The target is ribonuclease VapC from Planctomycetota.

Target sequence: MLVYLDSVICIYAVEGAPSFQARARARLAKAVAAKGIPVISDLTWLECRFKPIRLRDAVGLAEMEAFLNSSDVLRAPITTTVFERACQIRARHNFRLADALHLAAAIEPGCDLFLTNDHRLGKFPDIAVEVLG

Starting minibinder sequence: MNRRLAQRQADELIAQFDKYFARAQRLLAAGDLDRVRSMIKYLEYNMRLLKELEEYMTPSQRREFRRIQREGGEFIAKAFKEFAKDAEEKQ

Folding the sequences together gives this model.
Amino acid sequence: MLVYLDSVICIYAVEGAPSFQARARARLAKAVAAKGIPVISDLTWLECRFKPIRLRDAVGLAEMEAFLNSSDVLRAPITTTVFERACQIRARHNFRLADALHLAAAIEPGCDLFLTNDHRLGKFPDIAVEVLG
Amino acid sequence: MNRRLAQRQADELIAQFDKYFARAQRLLAAGDLDRVRSMIKYLEYNMRLLKELEEYMTPSQRREFRRIQREGGEFIAKAFKEFAKDAEEKQ
Repeated sequence: MLVYLDSVICIYAVEGAPSFQARARARLAKAVAAKGIPVISDLTWLECRFKPIRLRDAVGLAEMEAFLNSSDVLRAPITTTVFERACQIRARHNFRLADALHLAAAIEPGCDLFLTNDHRLGKFPDIAVEVLG
Repeated sequence: MNRRLAQRQADELIAQFDKYFARAQRLLAAGDLDRVRSMIKYLEYNMRLLKELEEYMTPSQRREFRRIQREGGEFIAKAFKEFAKDAEEKQ
């Protein structure tokens, strides 16, 4: 089972407030215990690192990079095909560009689950979406 | 597609394949067949992306891609034999 992580899930797991961090870590641990493999994309890499870089938070950046570079996490590329699918998703559902890109990046490698905290994505039909609440 | 861009993408995909292929081999050796199924899905996607770039590859990259096709195909065949054995043992 390939489990795609929306950027906010990664952010919560690494640097979230204690209650949000605990829920994200527990859900990731449950997925891994059920033989799930976490998947991120080049967009996840960008979005998770922007704020620590802007704030010159070297410790926070190192912790985030350790998570994203973990051998337990697969990183899917953002290709022309991903952009094309994201365009179709955005046209059909009027999602924000970043959300459409994440969904496309999850669908193209065949991820089985899209994990997010954004309930606006919960009704998307082309991949199973789980909203961490 | 710009040839130099395609060649940079091919290098990245070759490196990704080798990294995740090593993980898939370890999972198969550990008998973790559920995760092997998931890894095969990802490895096949990687190989499809490389196939789309094949016409732009340098001779060196094309040799790496042929190696990836051989090693990937051999691994998938080996994994499917293990899937068949596991299914028989559960009958």

All effects on binding are judged from computed models of the complex, so structures and outcomes alike are predictions, not measurements.

## Design 1: position 42

Aspartate in place of Tyr42, on the binder's second helix, is predicted to impair binding severely. The tyrosine lies against target Leu74 and Ala76 and hydrogen-bonds to the backbone of target Arg75. With aspartate, the binder cannot be placed reliably on the target. A short, charged side chain is probably a poor substitute for a ring covering this nonpolar patch. Tyr42 stays.

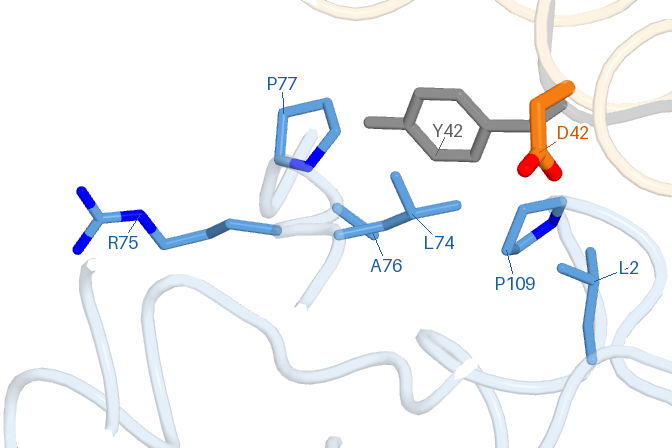
Aspartate (orange) in place of Tyr42 (gray), overlaid on the earlier design's pose, with target residues including Leu74, Arg75 and Ala76 in blue. Dashes in these pictures mark polar contacts in a single prediction; the discussion ignores those that don't recur across predictions.

## Design 2: position 35

With lysine in place of Arg35 on the second helix, predicted binding is impaired. Both side chains rest against the target's Lys35 and Ile37, but only arginine hydrogen-bonds to the backbone of target Val32. Since the charge is unchanged, the likely loss is the reach and hydrogen bonding of arginine's guanidinium group. The mutation is dropped.

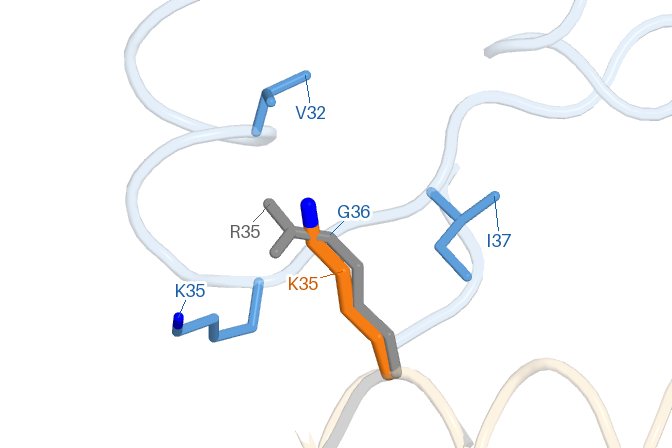
Lysine in place of binder Arg35, with target Val32, Lys35 and Ile37.

## Design 3: position 39

Valine in place of Met39, also on the second helix, is predicted to impair binding. Methionine spans target Ile37 and Leu74, whereas valine only grazes Ile37. The shorter, branched side chain seems unable to fill the space between these two hydrophobic residues. The binder keeps its methionine.

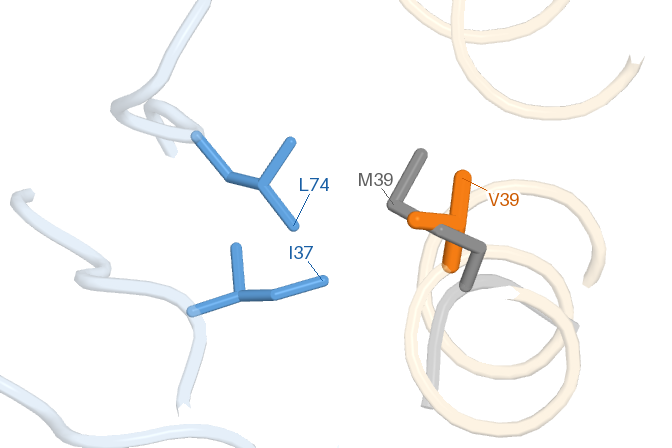
Valine in place of Met39, with target Ile37 and Leu74.

## Design 4: position 23

Putting methionine in place of Arg23, on the first helix, leaves predicted binding about the same. Arginine leans on target Asp72 and hydrogen-bonds to the loop backbone at Ser71 and Asp72. Methionine gives up these contacts and settles against target Ile37, so a hydrophobic gain may offset the polar loss. The starting sequence remains the best design so far.

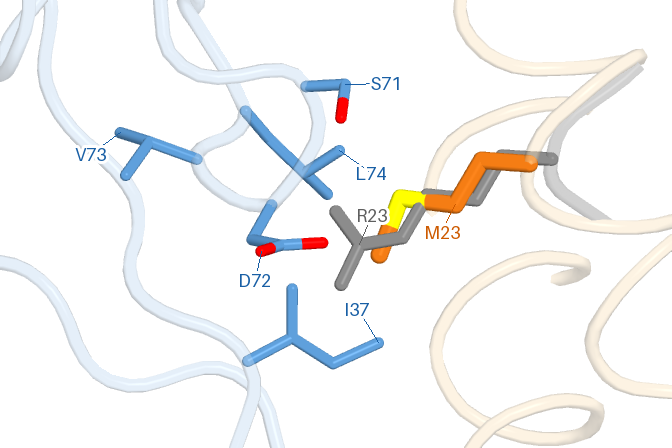
Methionine in place of Arg23, with target Ile37, Ser71 and Asp72.

## Design 5: position 41

This design has glycine in place of Lys41 on the second helix, a mutation predicted to impair binding. The lysine runs alongside target Leu2 and Gly110, hydrogen-bonds to the Gly110 backbone and forms a salt bridge with target Asp112. Glycine makes no lasting contact. Losing those interactions is the simplest explanation, though glycine may also loosen the helix. Lys41 is retained.

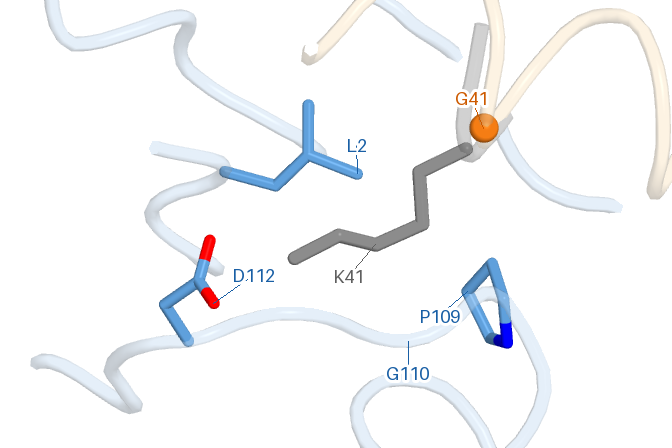
Glycine in place of Lys41, with target Leu2, Gly110 and Asp112.

## Design 6: position 52

Predicted binding is essentially unchanged by glutamine in place of Glu52, farther along the second helix. Either residue only brushes target Thr81, which suggests that the charge matters little at this edge of the interface. The mutation is not carried forward.

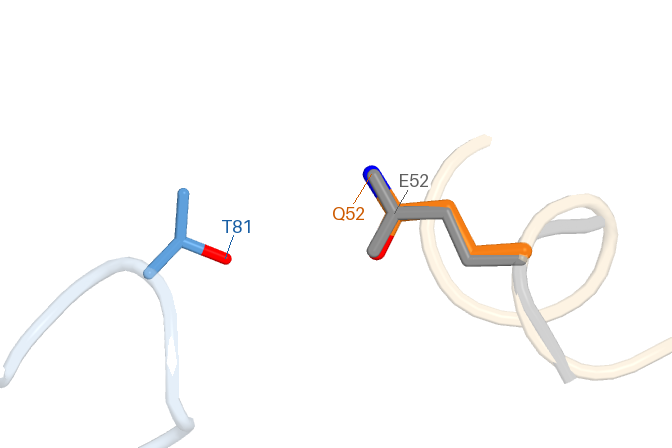
Glutamine in place of Glu52, with target Thr81.

## Design 7: positions 1, 16, 35 and 52

This design combines glutamate in place of Met1 at the binder's N-terminus, asparagine in place of Gln16 on the first helix, and glutamate in place of Arg35 and methionine in place of Glu52 on the second. Together they are predicted to impair binding greatly.

Binder Glu35 still touches target Lys35 but loses the contact with Ile37 and the hydrogen bond to Val32. Binder Arg23 also loses its bond to target Ser71. Asn16 keeps a glancing contact with target Arg75 but not Pro77, residue 52 still skims target Thr81, and residue 1 stays clear. Position 35 is the main suspect, even though glutamate complements the nearby lysine's charge, but no mutation is isolated here. None is kept.

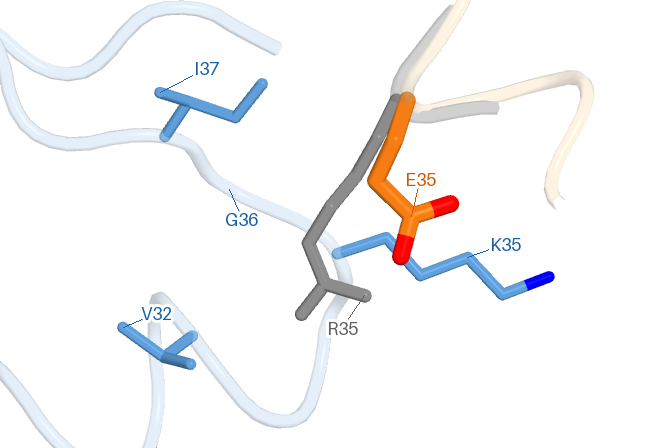
Glutamate in place of binder Arg35, with target Val32, Lys35 and Ile37.

## Design 8: position 12

Arginine in place of Glu12, on the first helix, is predicted to improve binding. The glutamate has no steady partner, while arginine reaches the target's Asp42 and forms a salt bridge. It also comes close to the positive charge of target Arg75, but the new pairing apparently outweighs any repulsion. This becomes the best design so far, and Arg12 is carried forward.

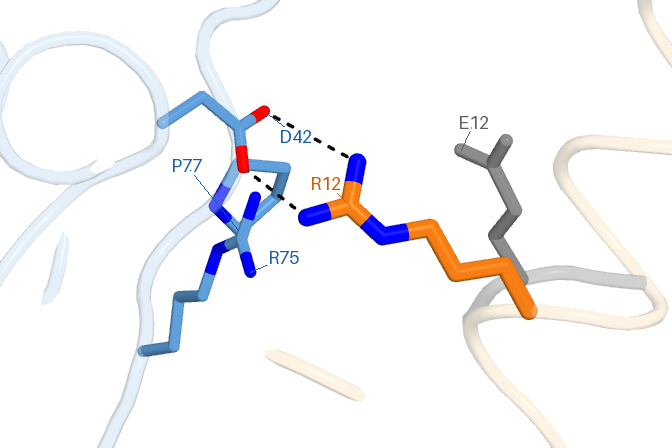
Arginine in place of Glu12, with target Asp42, Arg75 and Pro77.

## Design 9: position 22

Proline in place of Ala22, on the first helix, makes little difference to predicted binding. Neither residue engages the target, and a new contact between binder Arg12 and target Pro77 brings no clear benefit. Proline often disrupts helices, so this result says little about its safety in general. Ala22 stays.

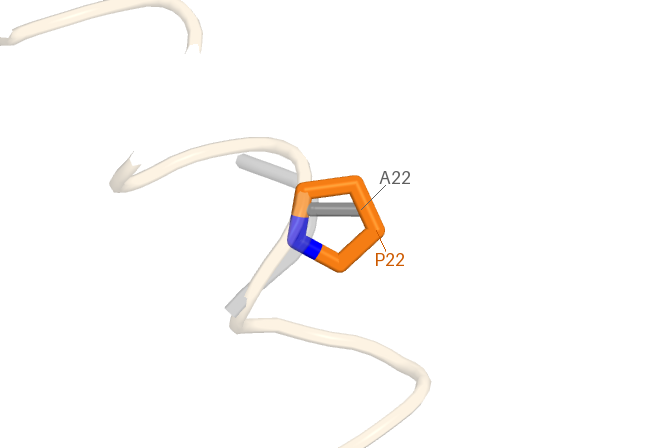
Proline in place of Ala22, with no target residue near enough to show.

## Design 10: positions 12, 19, 23 and 35

The first helix takes glutamate in place of Arg12 and histidine in place of both Lys19 and Arg23, while the second takes valine in place of Arg35. The combination is predicted to impair binding sharply.

Glu12 gives up the salt bridge to target Asp42. His19 retains a faint contact with target Ser71 but not Asn69, and His23 only grazes target Ser71 and Asp72, without arginine's backbone hydrogen bonds. Val35 still meets target Lys35 and Ile37 but has no bond to Val32. Several polar links vanish at once and may share the blame. The whole set is discarded.

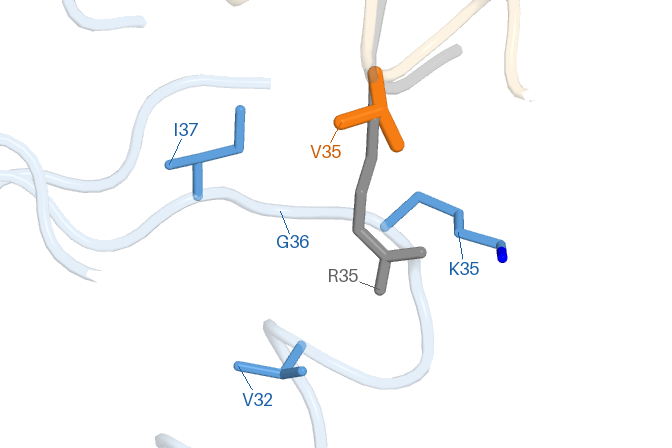
Valine in place of binder Arg35, with target Val32, Lys35 and Ile37.

## Design 11: position 7

With arginine in place of Gln7, early in the first helix, predicted binding holds roughly level. Neither side chain makes a persistent contact with the target. Set beside design 8, this suggests that added positive charge helps only where it finds a partner. Design 8 is still the best design so far.

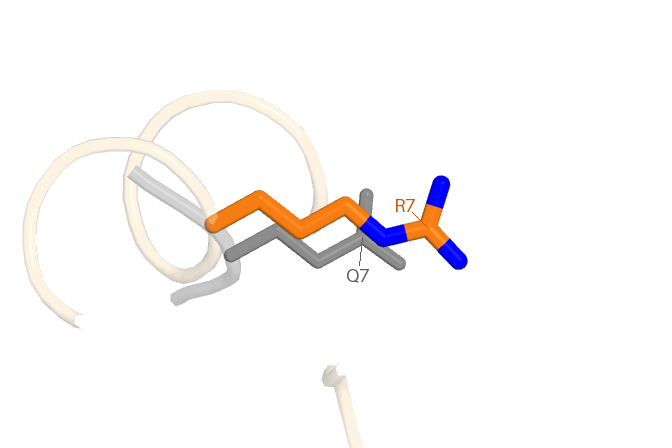
Arginine in place of Gln7, with no target residue close enough to draw.

## Design 12: positions 20, 38, 41 and 42

Arginine in place of Tyr20 on the first helix joins isoleucine in place of Ser38, glutamate in place of Lys41 and alanine in place of Tyr42 on the second. These mutations are predicted to impair binding severely.

Beforehand, both tyrosines lie on target Leu74 and bond to the Arg75 backbone. Ser38 sits against target Met1 and Leu2, bonding to the Met1 backbone, and Lys41 holds target Gly110 and Asp112. Afterward there is no dependable arrangement of the complex from which to read contacts. Removing two rings and putting an acid near Asp112 could both contribute, but their shares cannot be separated. The design is set aside.

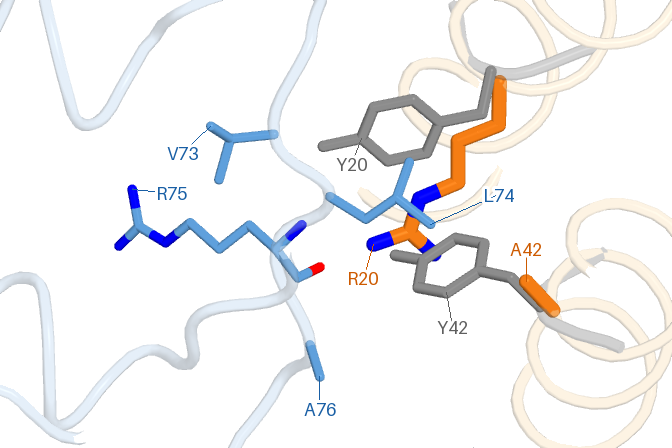
Arginine in place of Tyr20 and alanine in place of Tyr42, overlaid on the earlier design's pose, with target Leu74, Arg75 and Ala76.

## Design 13: positions 8, 23, 34 and 79

Here the binder has alanine in place of Arg8 and methionine in place of Arg23 on the first helix, glutamate in place of Asp34 on the second, and glycine in place of Ala79 on the third. As a group they are predicted to improve binding.

Met23 loses the backbone hydrogen bonds to target Ser71 and Asp72, but stays against Asp72 and adds contact with Ile37. Glu34 rests on target Lys35 as aspartate does, and positions 8 and 79 have no steady contact before or after. Methionine alone is neutral in design 4, so the contacts do not reveal the source of the gain. All four mutations pass into the best design so far.

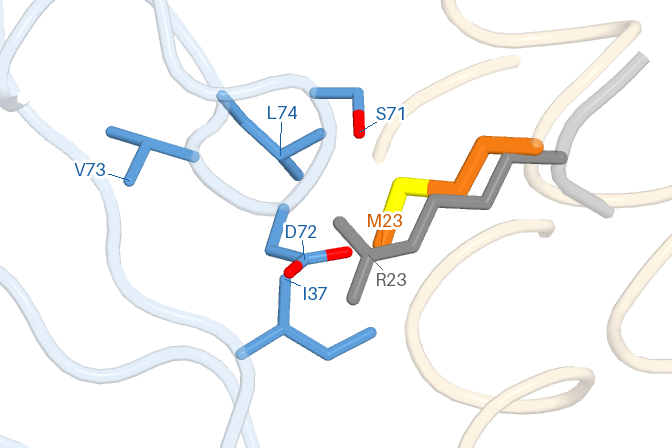
Methionine in place of Arg23, with target Ile37, Ser71, Asp72 and Leu74.

## Design 14: positions 26, 41, 42 and 45

Histidine in place of Arg26 on the first helix comes with leucine in place of Lys41, histidine in place of Tyr42 and glutamate in place of Tyr45 on the second. Predicted binding is greatly impaired.

Arg26 only skims target Ser71, but the others are well engaged: Lys41 with target Leu2, Gly110 and Asp112, Tyr42 with target Leu74, Pro109 and the backbone of Arg75 and Ala76, and Tyr45 with target Glu108 and Pro109. The mutated binder finds no convincing placement, plausibly because a salt bridge and two large rings go together. None of these mutations is adopted.

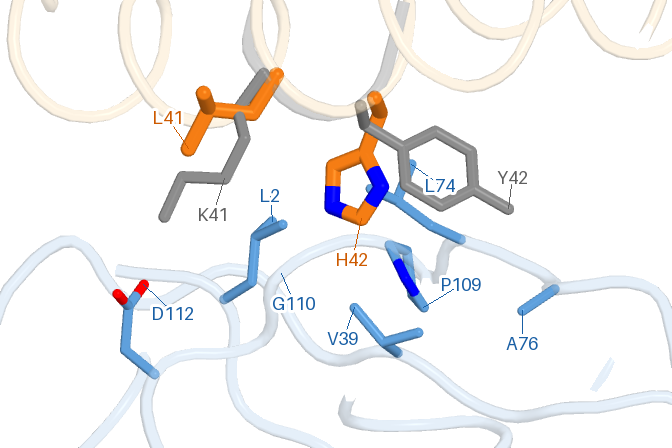
Histidine in place of Tyr42 and leucine in place of Lys41, overlaid on the earlier design's pose, with target Leu2, Leu74, Pro109 and Asp112.

## Design 15: position 35

Isoleucine in place of Arg35, on the second helix, is predicted to impair binding strongly. It preserves the contacts with target Lys35 and Ile37, but its side chain cannot hydrogen-bond to the Val32 backbone. The neighboring binder Glu34 also loses touch with target Lys35. Hydrophobic contact alone appears insufficient to anchor this end of the helix, and Arg35 stays.

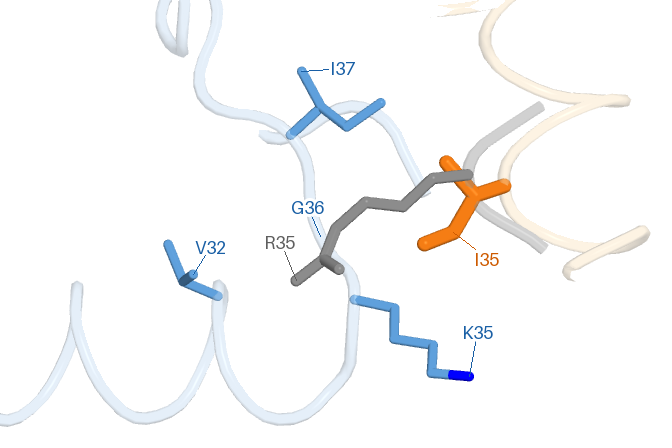
Isoleucine in place of binder Arg35, with target Val32, Lys35 and Ile37.

## Design 16: position 42

The second helix now carries phenylalanine in place of Tyr42, which is predicted to improve binding. Tyrosine touches target Leu74 and Pro109 and hydrogen-bonds to the backbone of Arg75 and Ala76. Phenylalanine forfeits those bonds but nestles among target Leu2, Leu74, Ala76 and Pro109. This pocket seems to favor a fully nonpolar ring, perhaps because the hydroxyl's bonds do not repay the cost of taking it out of water. Phe42 joins the best design so far.

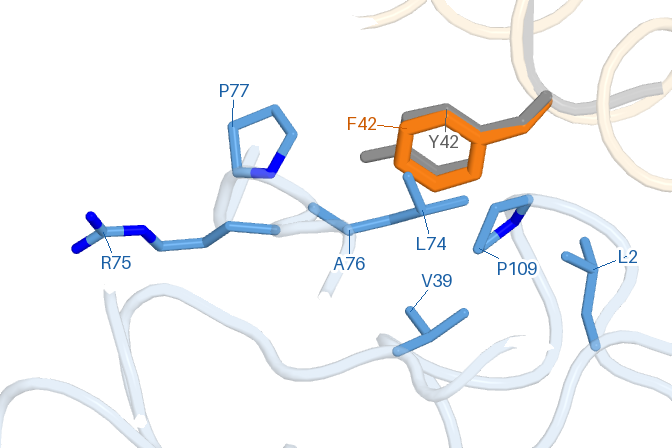
Phenylalanine in place of Tyr42, with target Leu2, Leu74, Ala76 and Pro109.

## Design 17: position 5

No appreciable change in binding is predicted for glutamate in place of Leu5, near the start of the first helix. Neither residue has a stable contact with the target, which probably explains why so different a side chain is tolerated. Leu5 is kept.

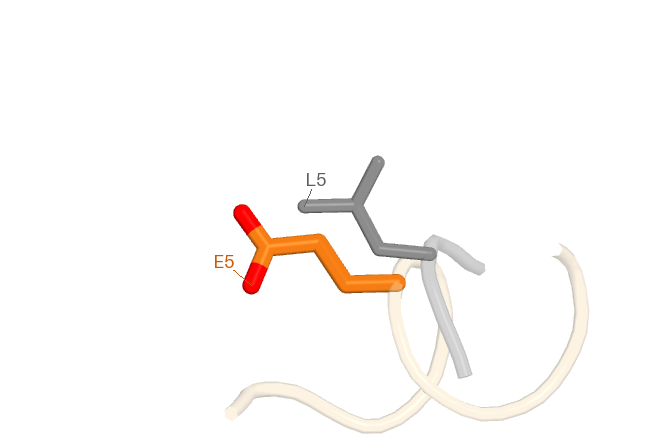
Glutamate in place of Leu5, with no target residue near enough to appear.

## Design 18: position 45

On its own, glutamate in place of Tyr45 on the second helix is predicted to impair binding severely. The tyrosine lies across target Glu108 and Pro109. Glutamate still reaches Pro109 but brings its negative charge close to Glu108, so repulsion likely compounds the loss of the ring's broad surface. The mutation is rejected.

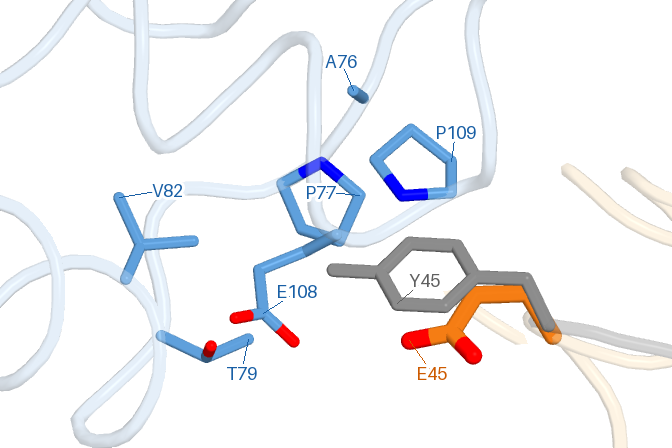
Glutamate in place of Tyr45, with target residues including Pro77, Glu108 and Pro109.

## Design 19: position 35

Placing leucine in place of Arg35 on the second helix impairs predicted binding. Like lysine, valine and isoleucine, it contacts target Lys35 and Ile37 without bonding to the Val32 backbone, again pointing to that bond as arginine's advantage. Leucine's smaller penalty than isoleucine's may reflect its greater ease in a helix, though the two designs also differ at position 42. Arg35 is retained.

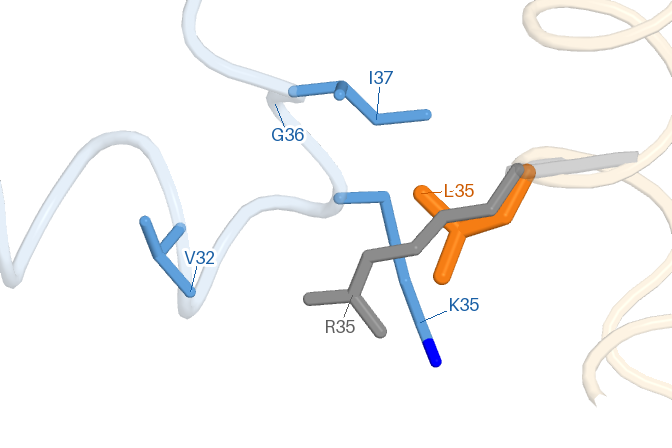
Leucine in place of binder Arg35, with target Val32, Lys35 and Ile37.

## The resulting binder

Design 16 is the best overall and is predicted to bind far better than the starting minibinder. It carries arginine in place of Glu12, phenylalanine in place of Tyr42, and the Ala8, Met23, Glu34 and Gly79 introduced together in design 13.

Final sequence: MNRRLAQAQADRLIAQFDKYFAMAQRLLAAGDLERVRSMIKFLEYNMRLLKELEEYMTPSQRREFRRIQREGGEFIAKGFKEFAKDAEEKQ

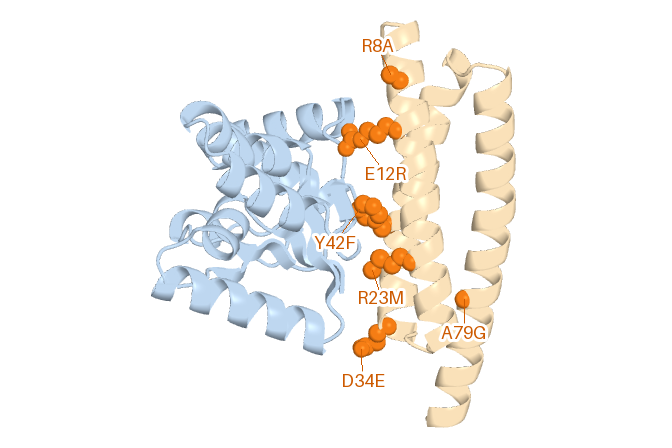
The whole final complex, with the target in pale blue, the binder in pale orange and the side chains that differ from the start as orange spheres.

## What this target wants

The predictions favor a binder whose second helix covers the target's nonpolar surface around Leu2, Ile37, Leu74, Ala76 and Pro109. That calls for a long hydrophobic side chain such as methionine at binder position 39, an aromatic ring at 42, with phenylalanine preferred to tyrosine, and tyrosine at 45.

Around this core they favor long, positively charged side chains with specific partners: Arg35 for the backbone of target Val32, Lys41 for target Gly110 and Asp112, and Arg12 for target Asp42. Binder Gln16, Tyr20, Asp32, Glu34, Ser38 and Leu49 also line the modelled interface, although none is tested alone. Position 23 accepts arginine or methionine, and the single mutations at 5, 7, 22 and 52 change little.

The predictions argue against acidic residues at binder positions 42 and 45, against shortening the side chains at 39 and 41, and against every replacement tried for Arg35, even lysine.